# Side-chain fit between a minibinder and a Caulobacter HEPN domain protein

A helical surface that mixes hydrocarbon with charge poses a double problem: a binder must cover the nonpolar side chains while leaving the charged ones either a partner or access to water. The target here, a HEPN domain-containing protein from Caulobacter, presents such a surface to an 86-residue minibinder. All structures and outcomes below are computed predictions, and none has been tested in the laboratory.

Target sequence: MLARHPEGARYFLAIAIELALKAYLLDRGISDDWNRVYLRHDLVKALRFARRAGFTDGPAKLPELAALLSPYYTVHAISQMSAETLGSVCWVGACTTVRALIDAVVEAAGADARREGEA

Starting binder: MSRRRRRRRRRRERERELRREYLELAEDAADFADVMLSGDALSDEDVDFVEQIGDLKETLPEDDGEGGFTGEDLRRILRIFRRAAR

In silico complex, binder last:
């Protein structure tokens, strides 16, 4: 039996955002221990620190998506997002935004020149 | 050269591996999110995986005061995703 599971999709989009941004921070020399202690699951904070570390080519819609998901994701309450809030977002478009984020992080990882300059 | 340089090199190698695992898992999670939104492509295994989201939340180490993903957490997430994708 096949069925749509939009709540799960939203949860995995939030996970993908967190992991992509933390991967960028690892590439920039920020430790995994630091990421765990100071960022936890806060997507807005993770994006802010990634931008401070040089992540400037992220998708334009990412800040709004992160701000929407982060308050619920940090307390494991994505299932409690209101229907009005959910209806304000094109979730297929959100998937595109998250894929663009991942692509941007992969492309930025090829710019190891900053890491060499810090050595 | 010094043993401290070898330790730093090995630590950087482990963190590069972790970064790659994070990116691979992020790609898998985005792919799975697409499948979960479509509904047309969800298998019985995908439905079971969605029902296990609560178990995934319990395996993430947010109450230990550290607030991050561990290597064990990543391996568990990846196994769940790979099972659902098959």
């Amino acid at each position: 039996m096949l069925a749509r599971h939009p709540e799960g999709a939203r949860y995995f989009l939030a996970i993908a955002i967190e992991l992509a941004l933390k991967a960028y921070l690892l590439d920039r020399g920020i430790s995994d221990d630091w990421n765990r202690v100071y960022l936890r699951h806060d997507l807005v904070k993770a994006l802010r620190f990634a931008r401070r570390a040089g992540f400037t080519d992220g998708p334009a819609k990412l800040p709004e998506l992160a701000a929407l998901l982060s308050p619920y994701y940090t307390v494991h309450a994505i299932s409690q997002m209101s229907a009005e809030t959910l209806g304000s977002v094109c979730w297929v478009g959100a998937c595109t935004t998250v894929r663009a984020l991942i692509d941007a992080v992969v492309e930025a990882a090829g710019a190891d020149a900053r890491r060499e300059g810090e050595a | 050269m010094s043993r401290r340089r070898r330790r730093r090199r090995r630590r950087r190698e482990r963190e590069r591996e972790l970064r790659r695992e994070y990116l691979e898992l992020a790609e898998d999670a985005a792919d799975f999110a697409d499948v979960m939104l479509s509904g047309d492509a969800l298998s019985d295994e995908d439905v079971d995986f969605v029902e296990q989201i609560g178990d995934l939340k319990e395996t993430l180490p947010e109450d230990d005061g550290e607030g991050g993903f561990t290597g064990e957490d990543l391996r568990r997430i990846l196994r769940i995703f790979r099972r659902a994708a098959r």

Binder helix 1 supplies most of the starting interface, running from target Leu26 and Asp27 past Phe12 to His5. Each mutant is compared with the parent, meaning the best design so far, and mutations always refer to the binder.

## Helix 1 and its flanks

The K57V/E66R mutant leaves the modelled interface essentially unchanged. In binder helix 2, Lys57 rests against target His76, whereas the shorter valine finds no lasting partner. Position 66, in helix 3, only grazes target Arg40 with either charge, which may explain why the reversal is tolerated.

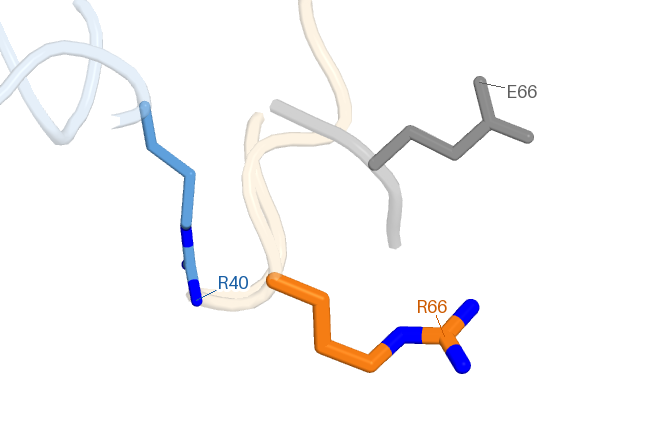
E66R beside target Arg40, with the old binder laid onto the new pose; the old side chain is gray, the new one orange and target residues blue. Each close-up shows one of several predicted models, with close polar atoms joined by dashes; the text follows the consensus of the predictions, so the two can differ.

With R19L/A29L the modelled interface improves, and this mutant becomes the parent. Both positions lie in helix 1. Binder Leu19 gives up the arginine's salt bridge to target Asp27 but still lies against Ala23, Leu26 and Asp27. Binder Leu29 keeps the alanine's contact with target Phe12 and also reaches Ile15. Better nonpolar coverage is a plausible cause, although neither mutation can be credited alone.

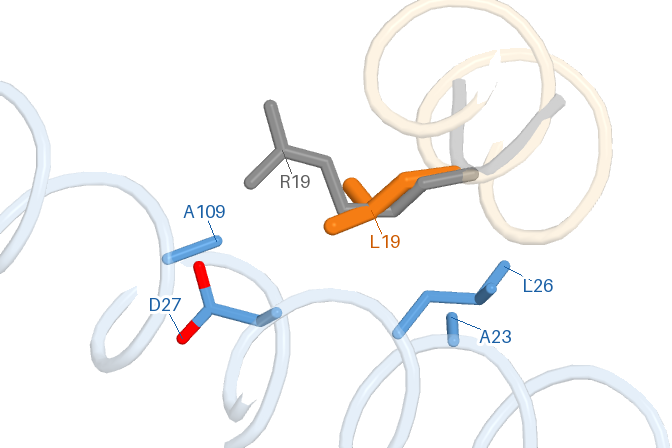
R19L among target Ala23, Leu26, Asp27 and Ala109.

A41K/E66D makes no appreciable difference to the modelled interface. In a binder loop, Lys41 reaches target Met1, where alanine only brushes Ala3. Binder Asp66 trades the glutamate's salt bridge with target Arg36 for a backbone hydrogen bond to Arg40, and binder Arg76 picks up target Tyr11 and His76. These peripheral exchanges may offset one another.

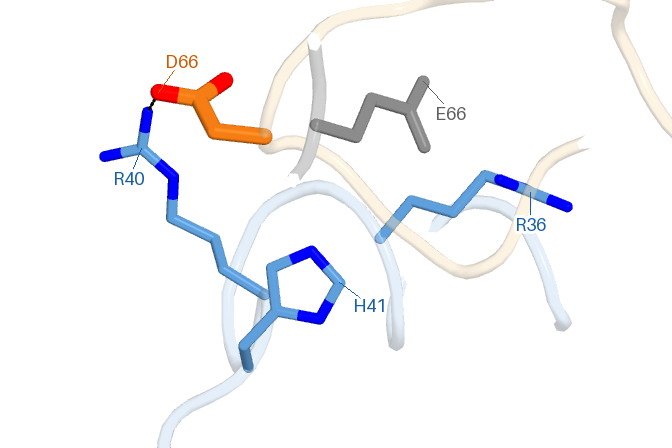
E66D with target Arg36, Arg40 and His41.

The modelled interface holds level under D34L/I53E. Leucine at helix 1 position 34 forfeits the salt bridge to target Arg99, retains Cys95 and adds Val92, so nonpolar contact may compensate for the lost ion pair. Binder position 53, in helix 2, has no stable partner before or after.

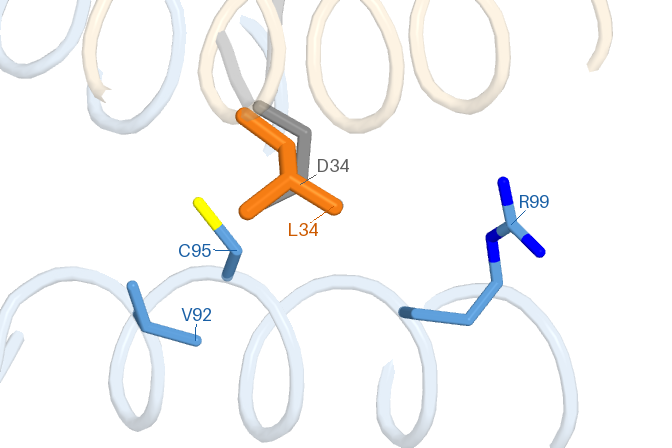
D34L near target Val92, Cys95 and Arg99.

On introducing E15R/A33L into helix 1, the modelled interface deteriorates. Binder Ala33 sits against target Ala9 and Leu13; leucine instead meets Phe12, Cys95, Val98 and Arg99. The binder moves, and its Leu23 and Ala26 lose contacts further along the helix, suggesting that leucine is too large for the original seat. Binder Arg15 also exchanges target Ser31 for Gly29 and hydrogen bonds to the Leu26 backbone, so the cause is not isolated.

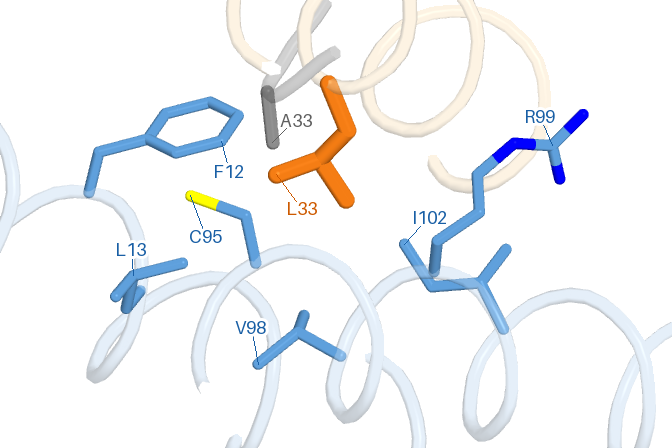
A33L among target Phe12, Leu13, Cys95, Val98 and Arg99, with the old binder laid onto the new pose.

R16M/L23K causes the modelled interface to deteriorate. Leu23 of helix 1 occupies a nonpolar patch formed by target Ala23, Val105 and Val106, of which lysine retains only Val106. A charged side chain probably suits this patch poorly. Binder Met16 loses the arginine's marginal contact with target Glu116, and the hydrogen bond from binder Tyr22 to target Asp32 disappears. A new salt bridge between binder Asp64 and target Arg40 does not make up the difference.

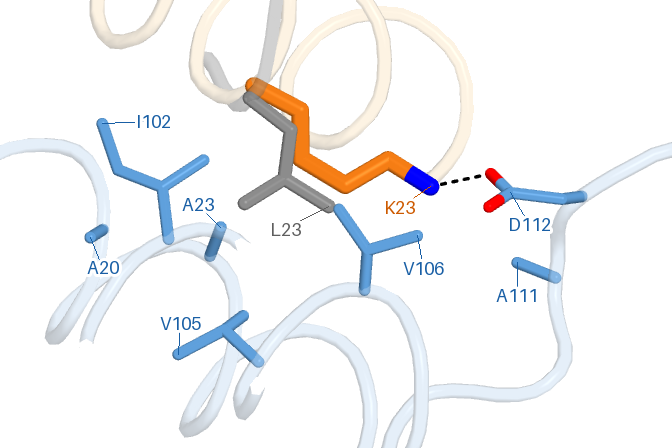
L23K facing target Ala20, Ala23, Ile102, Val105 and Val106.

## Helix 2 and the edges of helix 1

I53Q/E58P has little effect on the modelled interface. Neither helix 2 position holds on to the target before or after mutation, which may be why even proline, usually disruptive in a helix, is accommodated. Elsewhere, binder Phe81 gains contact with target Phe12.

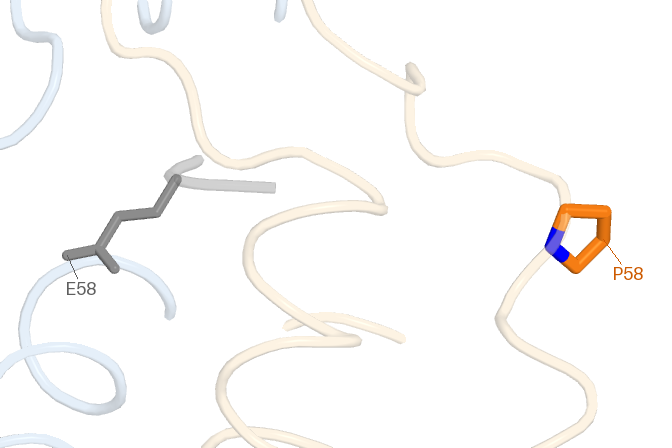
E58P, with the old binder laid onto the new pose and no target residue close enough to draw.

For E15L/L19M, the modelled interface is on a par with the parent's. Binder Leu15 touches target Gly29 in place of Leu26 and Ser31. Binder Met19 preserves the leucine's contacts and extends to target Ala109, consistent with either nonpolar side chain serving here. An added salt bridge from binder Arg12 to target Glu116 brings no net advantage.

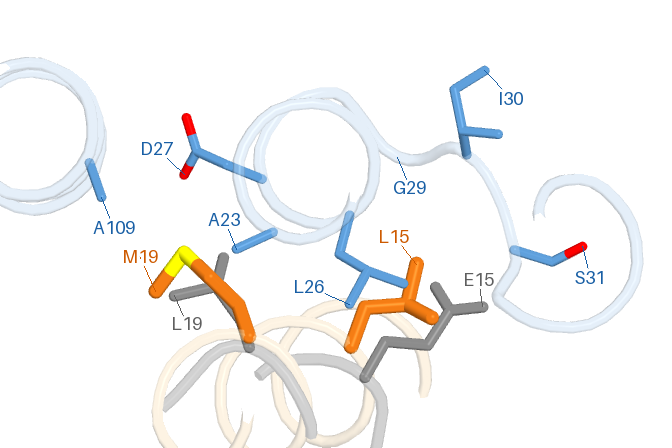
L19M and E15L along target Ala23, Leu26, Asp27, Gly29, Ser31 and Ala109.

In the E15F/D40E mutant, the modelled interface deteriorates. Binder Phe15 lies against target Gly29 and Ser31, losing the glutamate's contact with Leu26, while binder loop position 40 stays at the fringe of target Ala3. An aromatic ring may be ill suited to this partly polar edge, but contacts are also gained elsewhere, and the decline has no clear explanation.

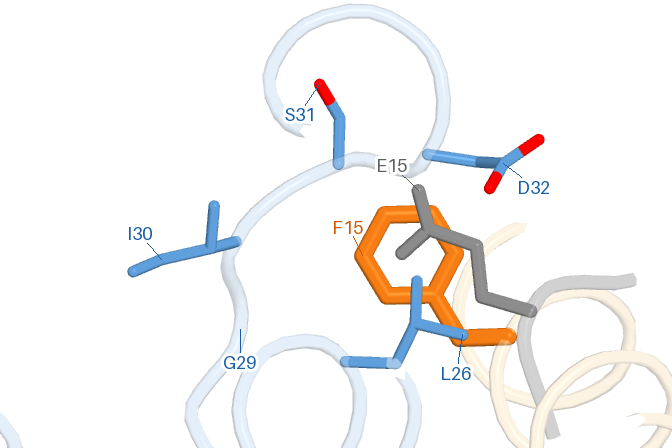
E15F next to target Leu26, Gly29, Ile30, Ser31 and Asp32.

L29A/K57P leaves the modelled interface about where it was. Restoring binder Ala29 keeps target Phe12 and exchanges Ile15 for Ala16, while binder Pro57 drops a faint contact with target His76. The bulk of Leu29 thus appears dispensable in this parent. That hints at a larger role for R19L in the earlier gain, although the accompanying proline prevents a clean comparison.

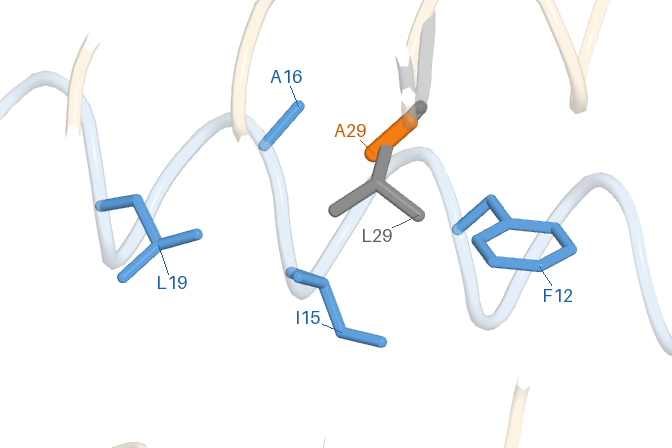
L29A with target Phe12, Ile15, Ala16 and Leu19.

With L56F/G68S, the modelled interface neither improves nor deteriorates. Position 56 in helix 2 makes no persistent target contact with either side chain. Position 68 in helix 3 merely swaps a glancing approach to target His41 for one to Arg36.

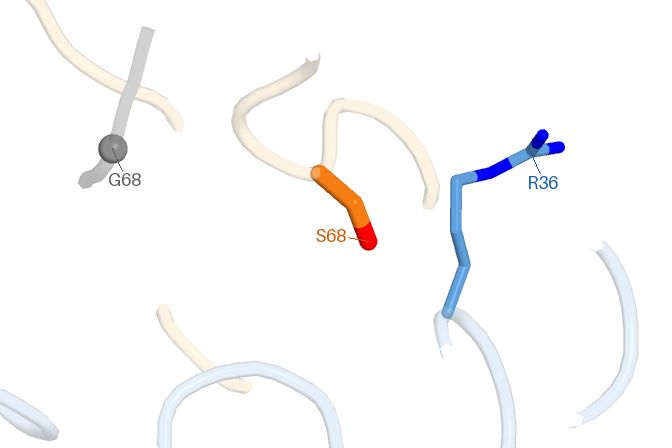
G68S near target Arg36, with the old binder laid onto the new pose.

## The surface around target Ala9 and Phe12

M36L/I53V yields a modelled interface comparable to the parent's. Like methionine, Leu36 near the end of binder helix 1 covers target His5, Gly8, Ala9 and Phe12 and keeps the main-chain hydrogen bond with His5. The two hydrophobic side chains seem interchangeable here. Binder Val53, like isoleucine, has no steady partner.

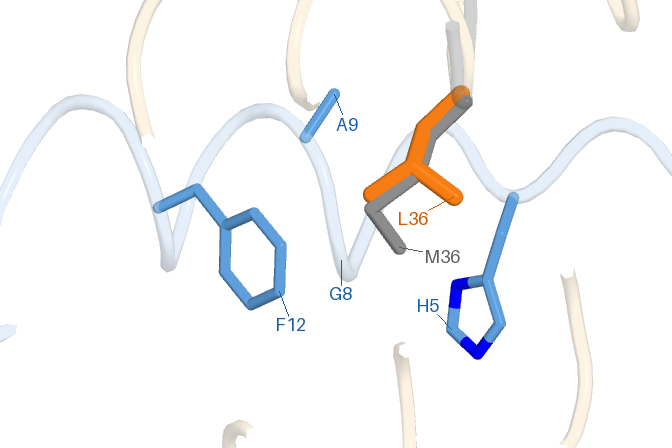
M36L against target His5, Gly8, Ala9 and Phe12.

Under A33I/E66D, the modelled interface deteriorates. Binder Ile33 leaves target Ala9 and Leu13 for Phe12, Cys95, Val98 and Arg99, as leucine does. The binder is again displaced, and its Tyr22 loses the hydrogen bond to target Asp32. Binder Asp66 lacks the salt bridge to target Arg36, but E66D is tolerated in an earlier mutant, making bulk at position 33 the likelier cause.

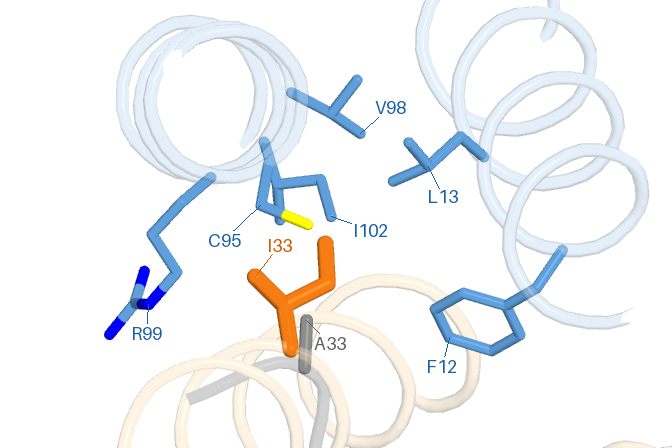
A33I among target Phe12, Leu13, Cys95, Val98 and Arg99, with the old binder laid onto the new pose.

A33P/E62M makes the modelled interface deteriorate. Binder Pro33 retains target Ala9 and Leu13 and adds Phe12 and Cys95, while Met62 in a binder loop reaches target His76, which the glutamate does not. Binder Phe69 loses target Leu19, but the contacts alone hardly account for the outcome. Proline lacks the amide hydrogen needed for helical hydrogen bonding and may strain helix 1.

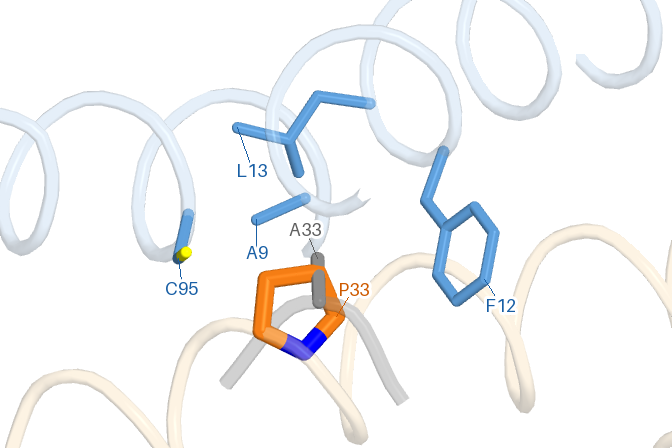
A33P beside target Ala9, Phe12, Leu13 and Cys95.

## Helix 3 and the middle of helix 1

F49L/F69Y improves the modelled interface, and both mutations pass into the parent. Position 49 in helix 2 has no stable target contact either way. In helix 3, Phe69 lies on target Ile15 and Leu19, whereas Tyr69 meets His76, perhaps because its hydroxyl prefers a more polar setting. The binder resettles: its Asp40 forms a main-chain hydrogen bond with target Ala3, its Leu42 contacts that same alanine, and its Asp73 meets target Tyr11. The gain may stem from this rearrangement, to which either mutation could contribute.

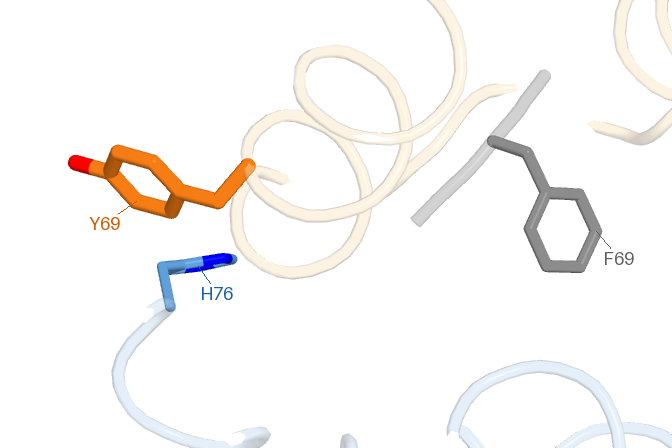
F69Y and target His76, with the old binder laid onto the new pose.

When A30V/G54E is added, the modelled interface deteriorates. Ala30 of helix 1 only skims the target, while valine presses against target Leu13, Cys95, Val98 and Arg99. Meanwhile binder Asp40, Leu42 and Phe81 all lose their hold on target Ala3. Position 54 in helix 2 remains without a steady partner, so the branched valine may be gaining local contact at the expense of fit further away.

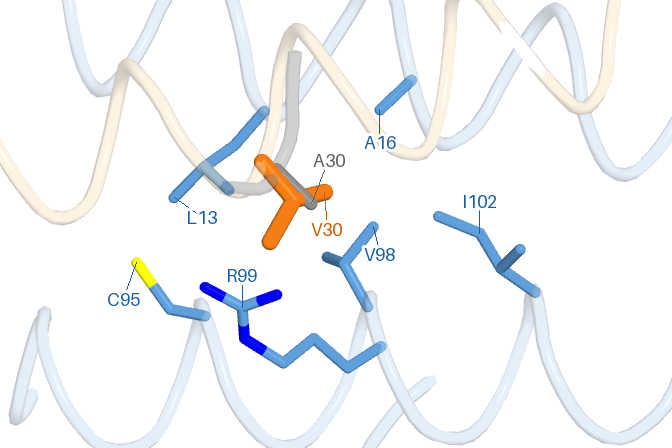
A30V surrounded by target Leu13, Ala16, Cys95, Val98, Arg99 and Ile102.

With Y22M/L23R in helix 1, the modelled interface deteriorates sharply. Binder Met22 keeps the tyrosine's contacts with target Leu19, Lys22, Ala23 and Leu26 but cannot replace its hydrogen bond to Asp32. Binder Arg23 scarcely engages the nonpolar patch that leucine fills. The binder shifts, losing contacts with target Ala3 and Tyr11. The result echoes the L23K mutant, although the effects of the new charge and the missing hydroxyl cannot be separated.

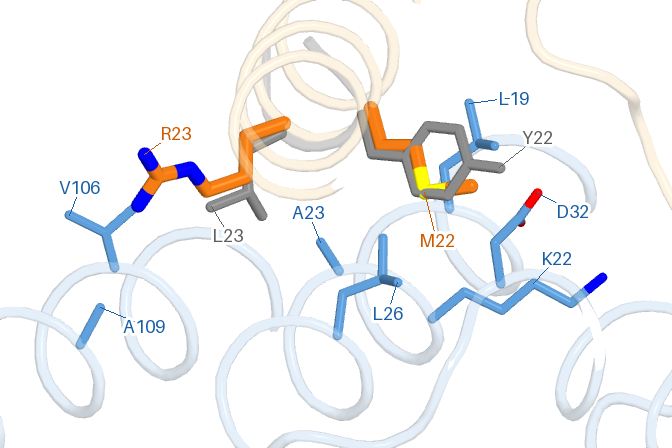
Y22M and L23R with target Leu19, Lys22, Ala23, Leu26, Asp32, Val106 and Ala109.

## The interface as a whole

The best design carries R19L/A29L/F49L/F69Y. Its modelled interface is greatly improved over that of the starting binder and is predicted with confidence.

Final binder: MSRRRRRRRRRRERERELLREYLELAEDLADFADVMLSGDALSDEDVDLVEQIGDLKETLPEDDGEGGYTGEDLRRILRIFRRAAR

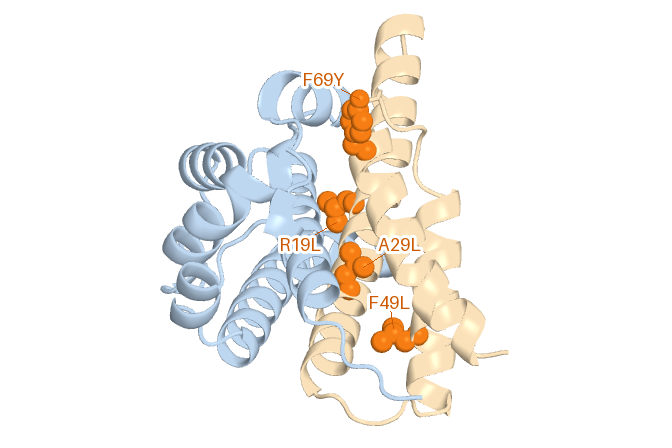
The whole final complex, with the target pale blue, the binder pale orange and side chains that differ from the start as orange spheres.

The predictions favor a binder that lays a largely nonpolar face of helix 1 along the target. On the binder, this means leucine or methionine at positions 19 and 36, leucine at 23, and a tyrosine at 22 that both packs and hydrogen bonds to target Asp32. Alanine is preferred at binder positions 30 and 33, where space appears limited, whereas position 29 accepts leucine or alanine. Binder Asp31 and Asp34 pair with target Arg99, though Asp34 appears replaceable by leucine.

The favored pose, reached with binder Leu49 and Tyr69 together, also sets helix 3 against target Tyr11, Phe12 and His76, and joins the backbone of binder Asp40 and Leu42 to the target's N-terminus. Most changes tried in helix 2 make little difference. Because the mutations come in pairs, the features to avoid are inferred: positive charge at binder position 23, loss of the tyrosine at 22, added bulk at 30 or 33, proline at 33 and possibly an aromatic ring at 15.